A lysine gives this site its character: a positively charged side chain on a helix, with acidic residues nearby, so a binder has to answer charge as well as shape. The target is a DUF86 domain-containing protein from a Thermoprotei archaeon, and the sequence shown may be only one domain of it. The binder is a nanobody, a single antibody domain that makes contact mostly through three loops, CDR1, CDR2 and CDR3.

Target sequence: MGVLTSLAGSVEENVKGLEKLLETRGVEGVFTDFIAYNAALHMLQTCVQALIDMAFRVLSSLGEKPPDSYGEAAEALFRLGVLCRESRDKLKSMIGFRNILIHRYLELDHELLREILADKKFRDALKIAKEILEYAYQNGIDP

Starting binder sequence: EVQLVESGGGVVQPGGSLRLSCVASRIIRNLDYAAWYRQTPGNQRDWLATILIAGWKAYADSVKGRFTVSRDNAKNTVYLQMNSLRPEDTALYYCRDLERDYWGQGTLVTVSS

The predicted pose of the binder on its target:
Amino acid sequence: MGVLTSLAGSVEENVKGLEKLLETRGVEGVFTDFIAYNAALHMLQTCVQALIDMAFRVLSSLGEKPPDSYGEAAEALFRLGVLCRESRDKLKSMIGFRNILIHRYLELDHELLREILADKKFRDALKIAKEILEYAYQNGIDP
Amino acid sequence: EVQLVESGGGVVQPGGSLRLSCVASRIIRNLDYAAWYRQTPGNQRDWLATILIAGWKAYADSVKGRFTVSRDNAKNTVYLQMNSLRPEDTALYYCRDLERDYWGQGTLVTVSS
């Protein structure tokens, strides 16, 4: 199994974990339980990191210079036709959320996380992973 | 050299509305991750609302239902629509680029009779 396929499997596993956590606890139940809260954050961050790793692998395979930032990696994938515009924007928003968490903006972090869980925005990670894998397959990049 | 410019502040009566704008300069290519803050004298800046490039939004409890953040990506502009204004909304309002940690100069909103 190639590295891209393994990373996409990680995205799928963590999206399923988030869905099960929400089925069990509901959105507000996640915020009232320390273990559930940290599990949700970990699974979200793991999805985002796996997508970033997939992006860098594709860009490297295409001979692109390393992007200056994770957001620029998403732009490069759009420019090269790997991602459609909608998926580029969603990936950049996921990266933005990850970066916001690092700065610990507290109320901002909690309210944004609540919206991501309530609207199941994390499901878009699967769509993005599929777009990257399909591009790799069609263009002879070893997944 | 100014990276973010807020506008739309002014004097308004209680219950009134204002729309603030934040325009990113040509030096900032994309305002992908933006937030609005406000500050009263002697206090720290309070977070109000955030909008990400895909339209993901979040609001502080103090403004939910009264304030709406939106964006026009073609104009590289973020907006804060403020409805049902109260005297306690009187503050200097700032736009912030969360990616580059840039702030605008602020625009003053005064809510009084």

Residues are numbered sequentially along each chain, not by an antibody scheme. The structures and the binding effects are all computed, not measured, and any of them could be mistaken; whether any of these designs binds is unknown.

The lysine is the target's K92. In the starting model, the binder's D32 (CDR1) forms a salt bridge with it, while the side chain of Y33 lies against K92 and G96 and hydrogen-bonds to the backbone of K92. From CDR2, L52 touches S93, I53 touches D89, and W56 covers S93, M94, I116 and K121. The starting binder is the first template. Each variant is compared with the current template, and replaces it only if it comes out ahead.

What happens when L52, in the middle of the binder's CDR2, becomes proline (L52→P)?

Prediction: the variant scores far below the template, which stays unchanged. L52 rests on the target's S93, but the model finds no dependable placement for the proline version, so there are no new contacts to read. A likely reason is that proline's smaller side chain covers less of the surface.

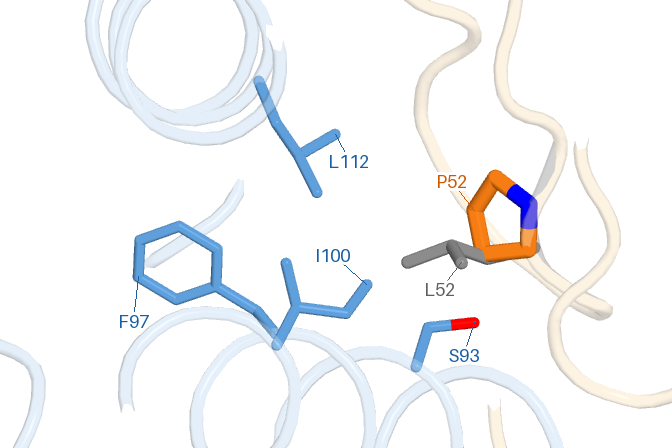
L52→P laid onto the earlier design's pose, with the old side chain in gray, the new one in orange and the target's S93, F97, I100 and L112 in blue. Each close-up shows one of several predicted models, with close polar atoms joined by dashes; a bond that most other predictions lack is treated as absent in the text.

Can glutamine stand in for the CDR1 tyrosine, Y33→Q?

Prediction: affinity decreases sharply, and Y33 stays. The tyrosine packs on the target's K92 and G96 and hydrogen-bonds to the backbone of K92. With glutamine the modelled complex loses its reliable placement. Glutamine is polar, so it probably offers a poorer packing surface, even though it could still hydrogen-bond.

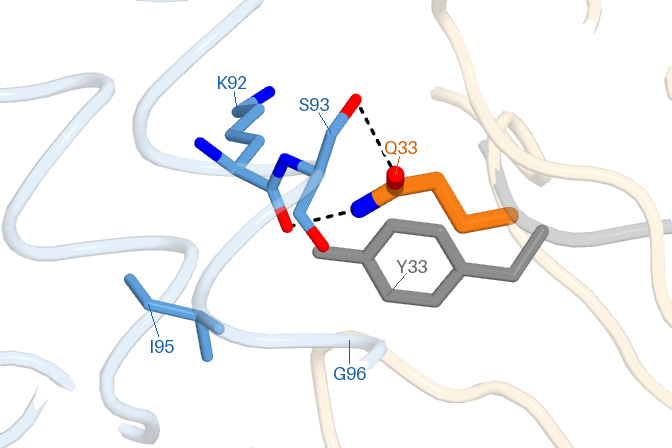
Y33→Q, with the target's K92, S93, I95 and G96.

Would an acidic side chain suit position 52, given the lysines nearby (L52→E)?

Prediction: no, this variant falls far behind, and L52 is kept. The leucine's contact with the target's S93 has no trustworthy counterpart in the new model. Glutamate puts a charge where a nonpolar side chain was, and that probably costs more than any attraction to lysine returns.

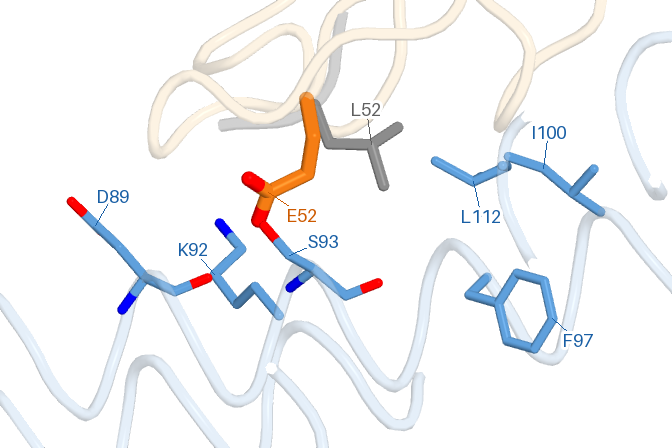
L52→E laid onto the earlier design's pose, with the target's D89, K92, S93, F97, I100 and L112.

What if two loops change together, I53→R in CDR2 and L98→I in CDR3?

Prediction: the double variant comes out far behind, and neither mutation is carried forward. In the template, I53 touches the target's D89, and L98 packs on I100 and Y105. No confident arrangement replaces these contacts. Exchanging a nonpolar residue for a charged one at 53 is a plausible cause, but the pair cannot show which mutation does the harm.

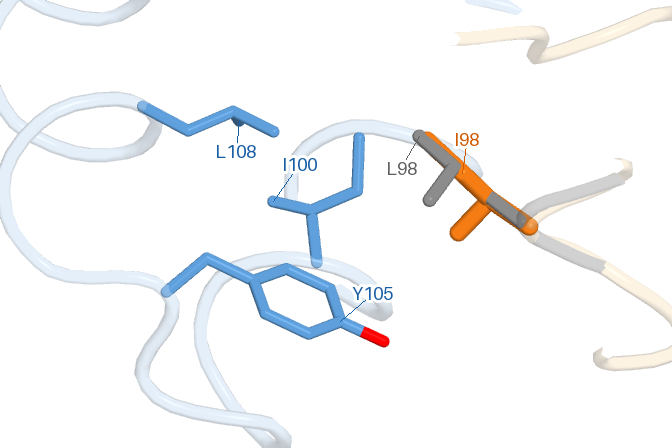
L98→I laid onto the earlier design's pose, with the target's I100, Y105 and L108.

Does the tyrosine at 33 need its hydroxyl, or will phenylalanine do (Y33→F)?

Prediction: phenylalanine comes out ahead, and F33 enters the template. The hydrogen bond to the backbone of K92 disappears, yet the ring still packs on the target's K92 and G96. Elsewhere, the binder's R96 gains a hydrogen bond to the target's Y105. The nonpolar surface at 33 seems to matter more than the lost polar contact.

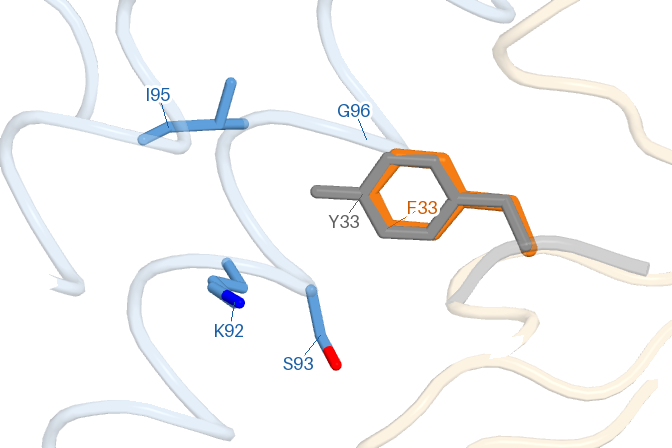
Y33→F, with the target's K92, S93, I95 and G96.

How does asparagine fare at position 53, this time as a single mutation (I53→N)?

Prediction: affinity falls steeply, so I53 remains. In the current template it packs on the target's D89 and K92, and the asparagine version has no pose worth trusting. Asparagine is uncharged but polar, which suggests that this spot prefers a nonpolar side chain.

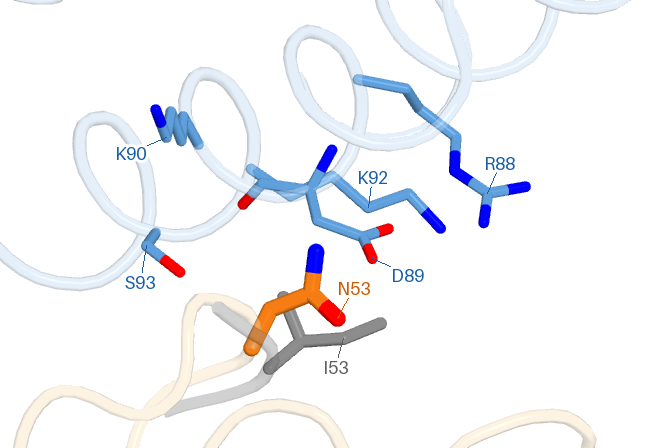
I53→N laid onto the earlier design's pose, with the target's R88, D89, K90, K92 and S93.

What do two CDR1 mutations do together, N30→S and F33→L?

Prediction: the pair scores above the template, and both S30 and L33 are carried forward. Position 30 has no steady contact with the target before or after. F33 packs on K92 and G96, whereas L33 keeps only G96. The contacts therefore do not explain the gain, and it cannot be assigned to either mutation. They do show that position 33 can do without an aromatic ring.

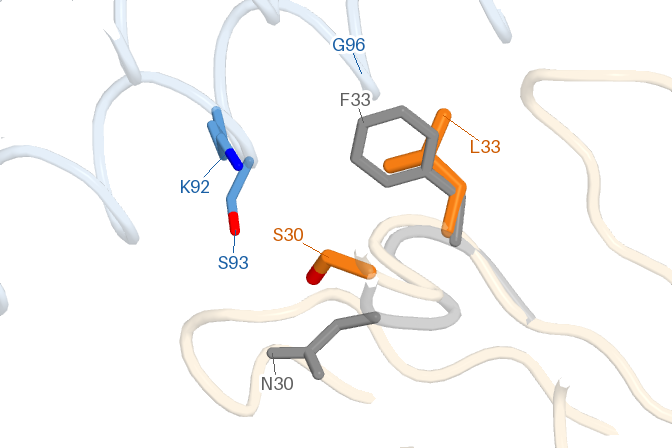
F33→L and N30→S, with the target's K92, S93 and G96.

What if the acid facing the lysine is removed, D32→P?

Prediction: the variant lands far below the template, and D32 stays. The aspartate holds the target's K92 in a salt bridge. Proline has no charge to offer, which probably explains much of the loss, although the model gives no dependable pose from which to check.

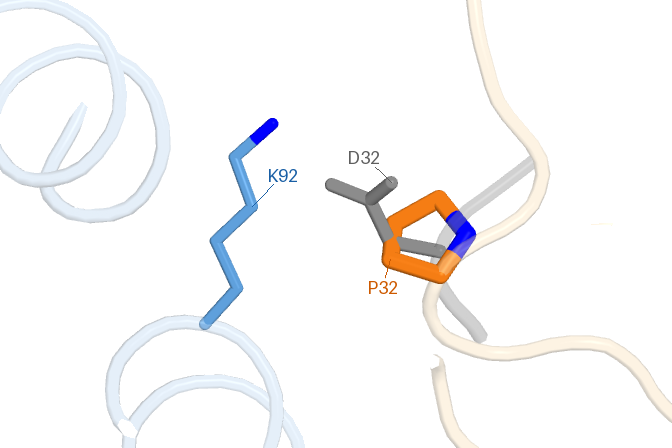
D32→P laid onto the earlier design's pose, with the target's K92.

In CDR3, can tyrosine take over from arginine, R96→Y?

Prediction: affinity is essentially unchanged, and the template keeps R96. The arginine packs on the target's Y105 and hydrogen-bonds to it; the tyrosine keeps the hydrogen bond but not the steady packing. The shared hydrogen bond may be why the two come out level.

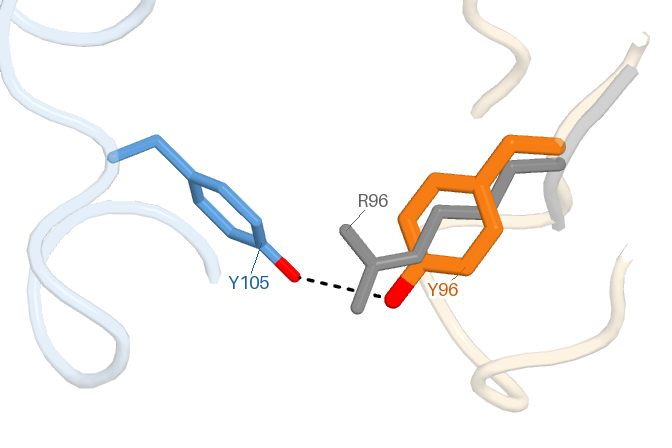
R96→Y, with the target's Y105.

How much side chain does position 52 need, if L52→A trims it to a single methyl group?

Prediction: more than that, because the alanine variant scores far below the template, and L52 is retained. The leucine packs on the target's S93 and L112, while A52 only grazes S93. Some contacts appear elsewhere: S30 hydrogen-bonds to K92, D32 packs on K92, and W47 reaches D109. Others vanish, as W47 leaves E107 and L108, and the backbone of D61 loses its hydrogen bond to E107. The small side chain probably leaves nonpolar surface uncovered.

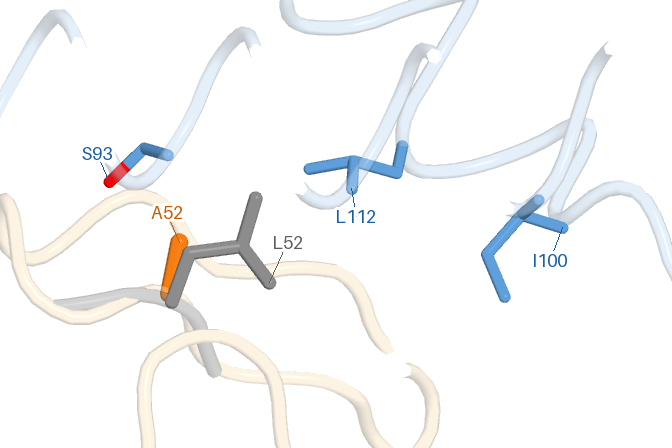
L52→A, with the target's S93, I100 and L112.

And in the other direction, what does a larger, aromatic side chain do there (L52→F)?

Prediction: this variant comes out ahead, and F52 joins the template. Where L52 meets the target's S93 and L112, F52 touches S93, G96, F97, I100 and L112. The whole pose shifts as well. D32 now packs on K92, and Y37 packs on E107 and hydrogen-bonds to it, while W47 gives up L108 and E111, and W56 gives up K121. The broad nonpolar ring probably accounts for part of the gain, with the shift contributing an unknown share.

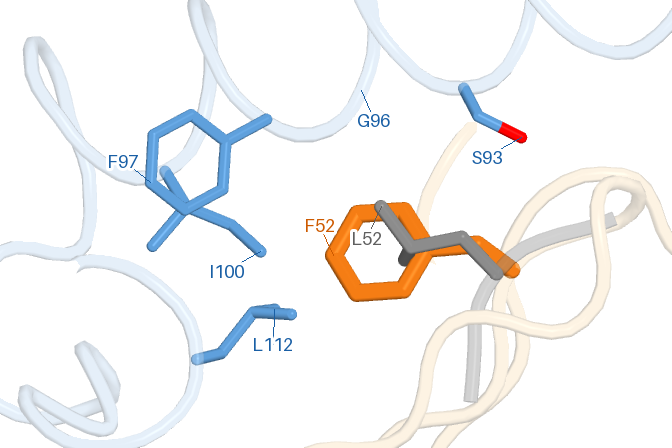
L52→F, with the target's S93, G96, F97, I100 and L112.

E99 in CDR3 sits close to an acidic residue of the target; does a neutral side chain help (E99→I)?

Prediction: it does not, and the variant trails the template by a wide margin, so E99 stays. The glutamate has the target's E72 as an unfavorable neighbor, but it also hydrogen-bonds to the target's S69. Isoleucine's side chain cannot form that bond, which may outweigh the relief from repulsion. No confident pose is available to test the idea.

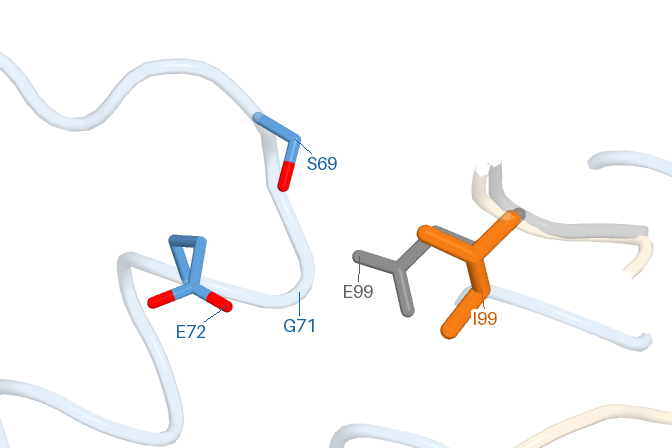
E99→I laid onto the earlier design's pose, with the target's S69, G71 and E72.

At the end of CDR2, what do two asparagines bring, A58→N and Y59→N?

Prediction: affinity drops sharply, and A58 and Y59 are kept. On paper the local contacts improve. A58 packs on the target's D109, whereas N58 packs on D109 and L112, and its side chain hydrogen-bonds to the backbone of E107 and D109. The backbone of residue 59 keeps its hydrogen bond to D109, and L98 gains R104. However, W56 loses F97 and I116. That loss may contribute, but the contacts do not fully explain so large a fall, and the two mutations are not separated.

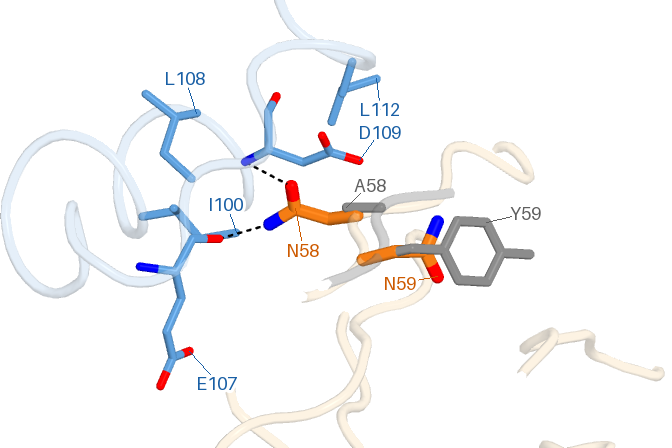
A58→N and Y59→N, with the target's I100, E107, L108, D109 and L112.

If the charge at 32 is kept but the side chain lengthened, does D32→E hold its own?

Prediction: it comes out behind, though not by the widest of margins, and D32 remains. Both acids pack on the target's K92 and form a salt bridge with it. The glutamate also comes close to E75, another negative charge, and I53 loses its contact with K92. The added repulsion is a reasonable explanation.

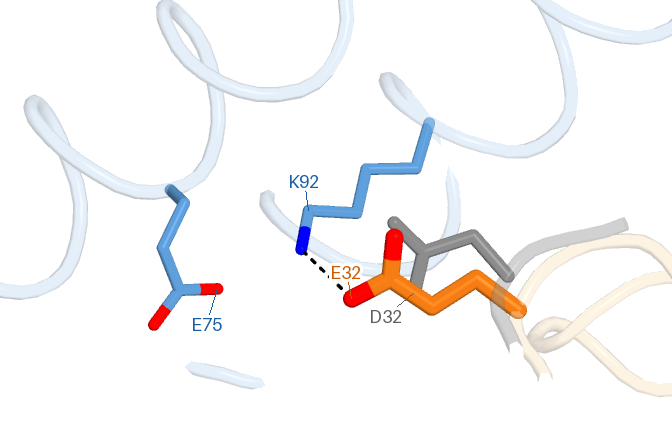
D32→E, with the target's E75 and K92.

Could an acid at 53 profit from the neighboring lysines, I53→E?

Prediction: the variant scores far below the template, and I53 stays. The isoleucine packs on the target's D89 and K92, and the glutamate version has no reliable placement. Arginine (tested alongside another mutation), asparagine and now glutamate all fare badly here, so loss of nonpolar character explains the pattern better than the sign of the charge.

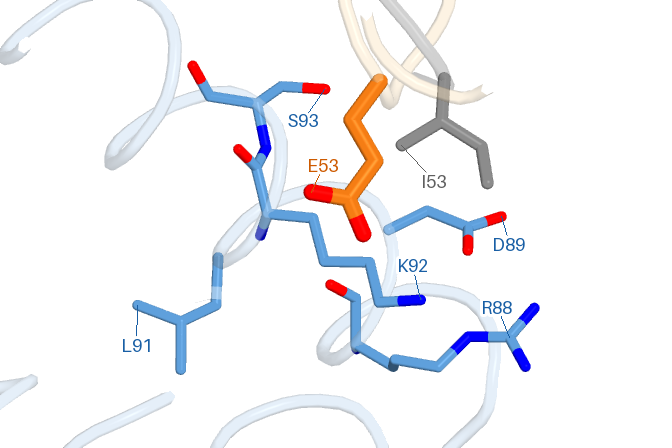
I53→E laid onto the earlier design's pose, with the target's R88, D89, L91, K92 and S93.

What if one charge is removed and another added, R29→N in CDR1 with L98→E in CDR3?

Prediction: the pair comes out behind, and R29 and L98 are retained. R29 forms a salt bridge with the target's E72 and packs on E75; N29 has only a marginal contact with R79. E98 gains a salt bridge with R104 but sits near the like-charged E107, and Y37 stops packing on E107. Losing the R29 salt bridge may matter, but the mutations are not tested apart.

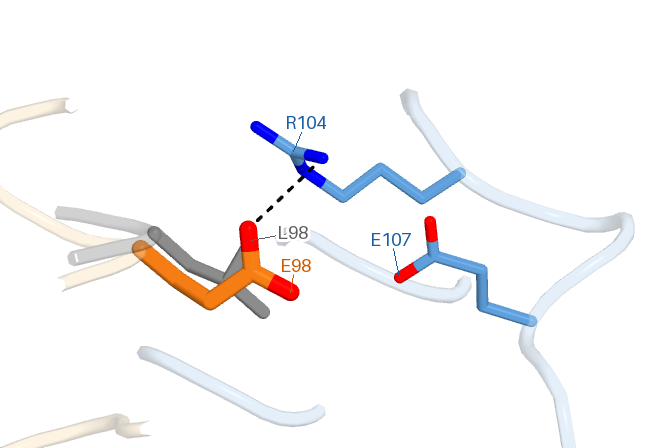
L98→E, with the target's R104 and E107.

Which design stands at the end? The best is the template carrying N30→S, Y33→L and L52→F, and its predicted affinity is far above that of the starting binder.

Final binder sequence: EVQLVESGGGVVQPGGSLRLSCVASRIIRSLDLAAWYRQTPGNQRDWLATIFIAGWKAYADSVKGRFTVSRDNAKNTVYLQMNSLRPEDTALYYCRDLERDYWGQGTLVTVSS

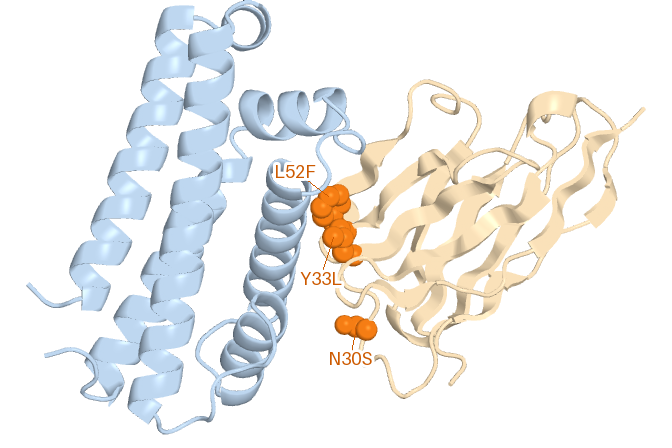
The whole final complex, with the target in pale blue, the binder in pale orange and the side chains that differ from the start as orange spheres.

What does this target want from a binder? The predictions favor a nonpolar center with matched charges around it. At 52, a large nonpolar side chain does best: phenylalanine beats leucine, while alanine, proline and glutamate fail badly. Isoleucine at 53 should stay nonpolar, since no polar replacement holds up. At 33, phenylalanine outscores tyrosine, and leucine does well alongside N30→S, but glutamine does not. W56 packs on S93, M94, F97, L112 and I116 in the final model, which makes it worth keeping, though no variant tests it directly.

Around that center, K92 calls for an acid at 32, and the shorter aspartate is favored over glutamate, which comes near E75. E99 is best left in place, perhaps for its hydrogen bond to S69. R29 and R100 both pair with E72, and K64 pairs with D109; these look useful, but R29 is tested only in a pair and the other two not at all. Position 96 accepts arginine or tyrosine about equally. A58 and Y59 are safer unchanged, as is L98, although their mutations are only ever tested in pairs. Above all, the predictions advise against putting polar or charged side chains at 52 and 53, shrinking residue 52, or removing the acid that meets K92.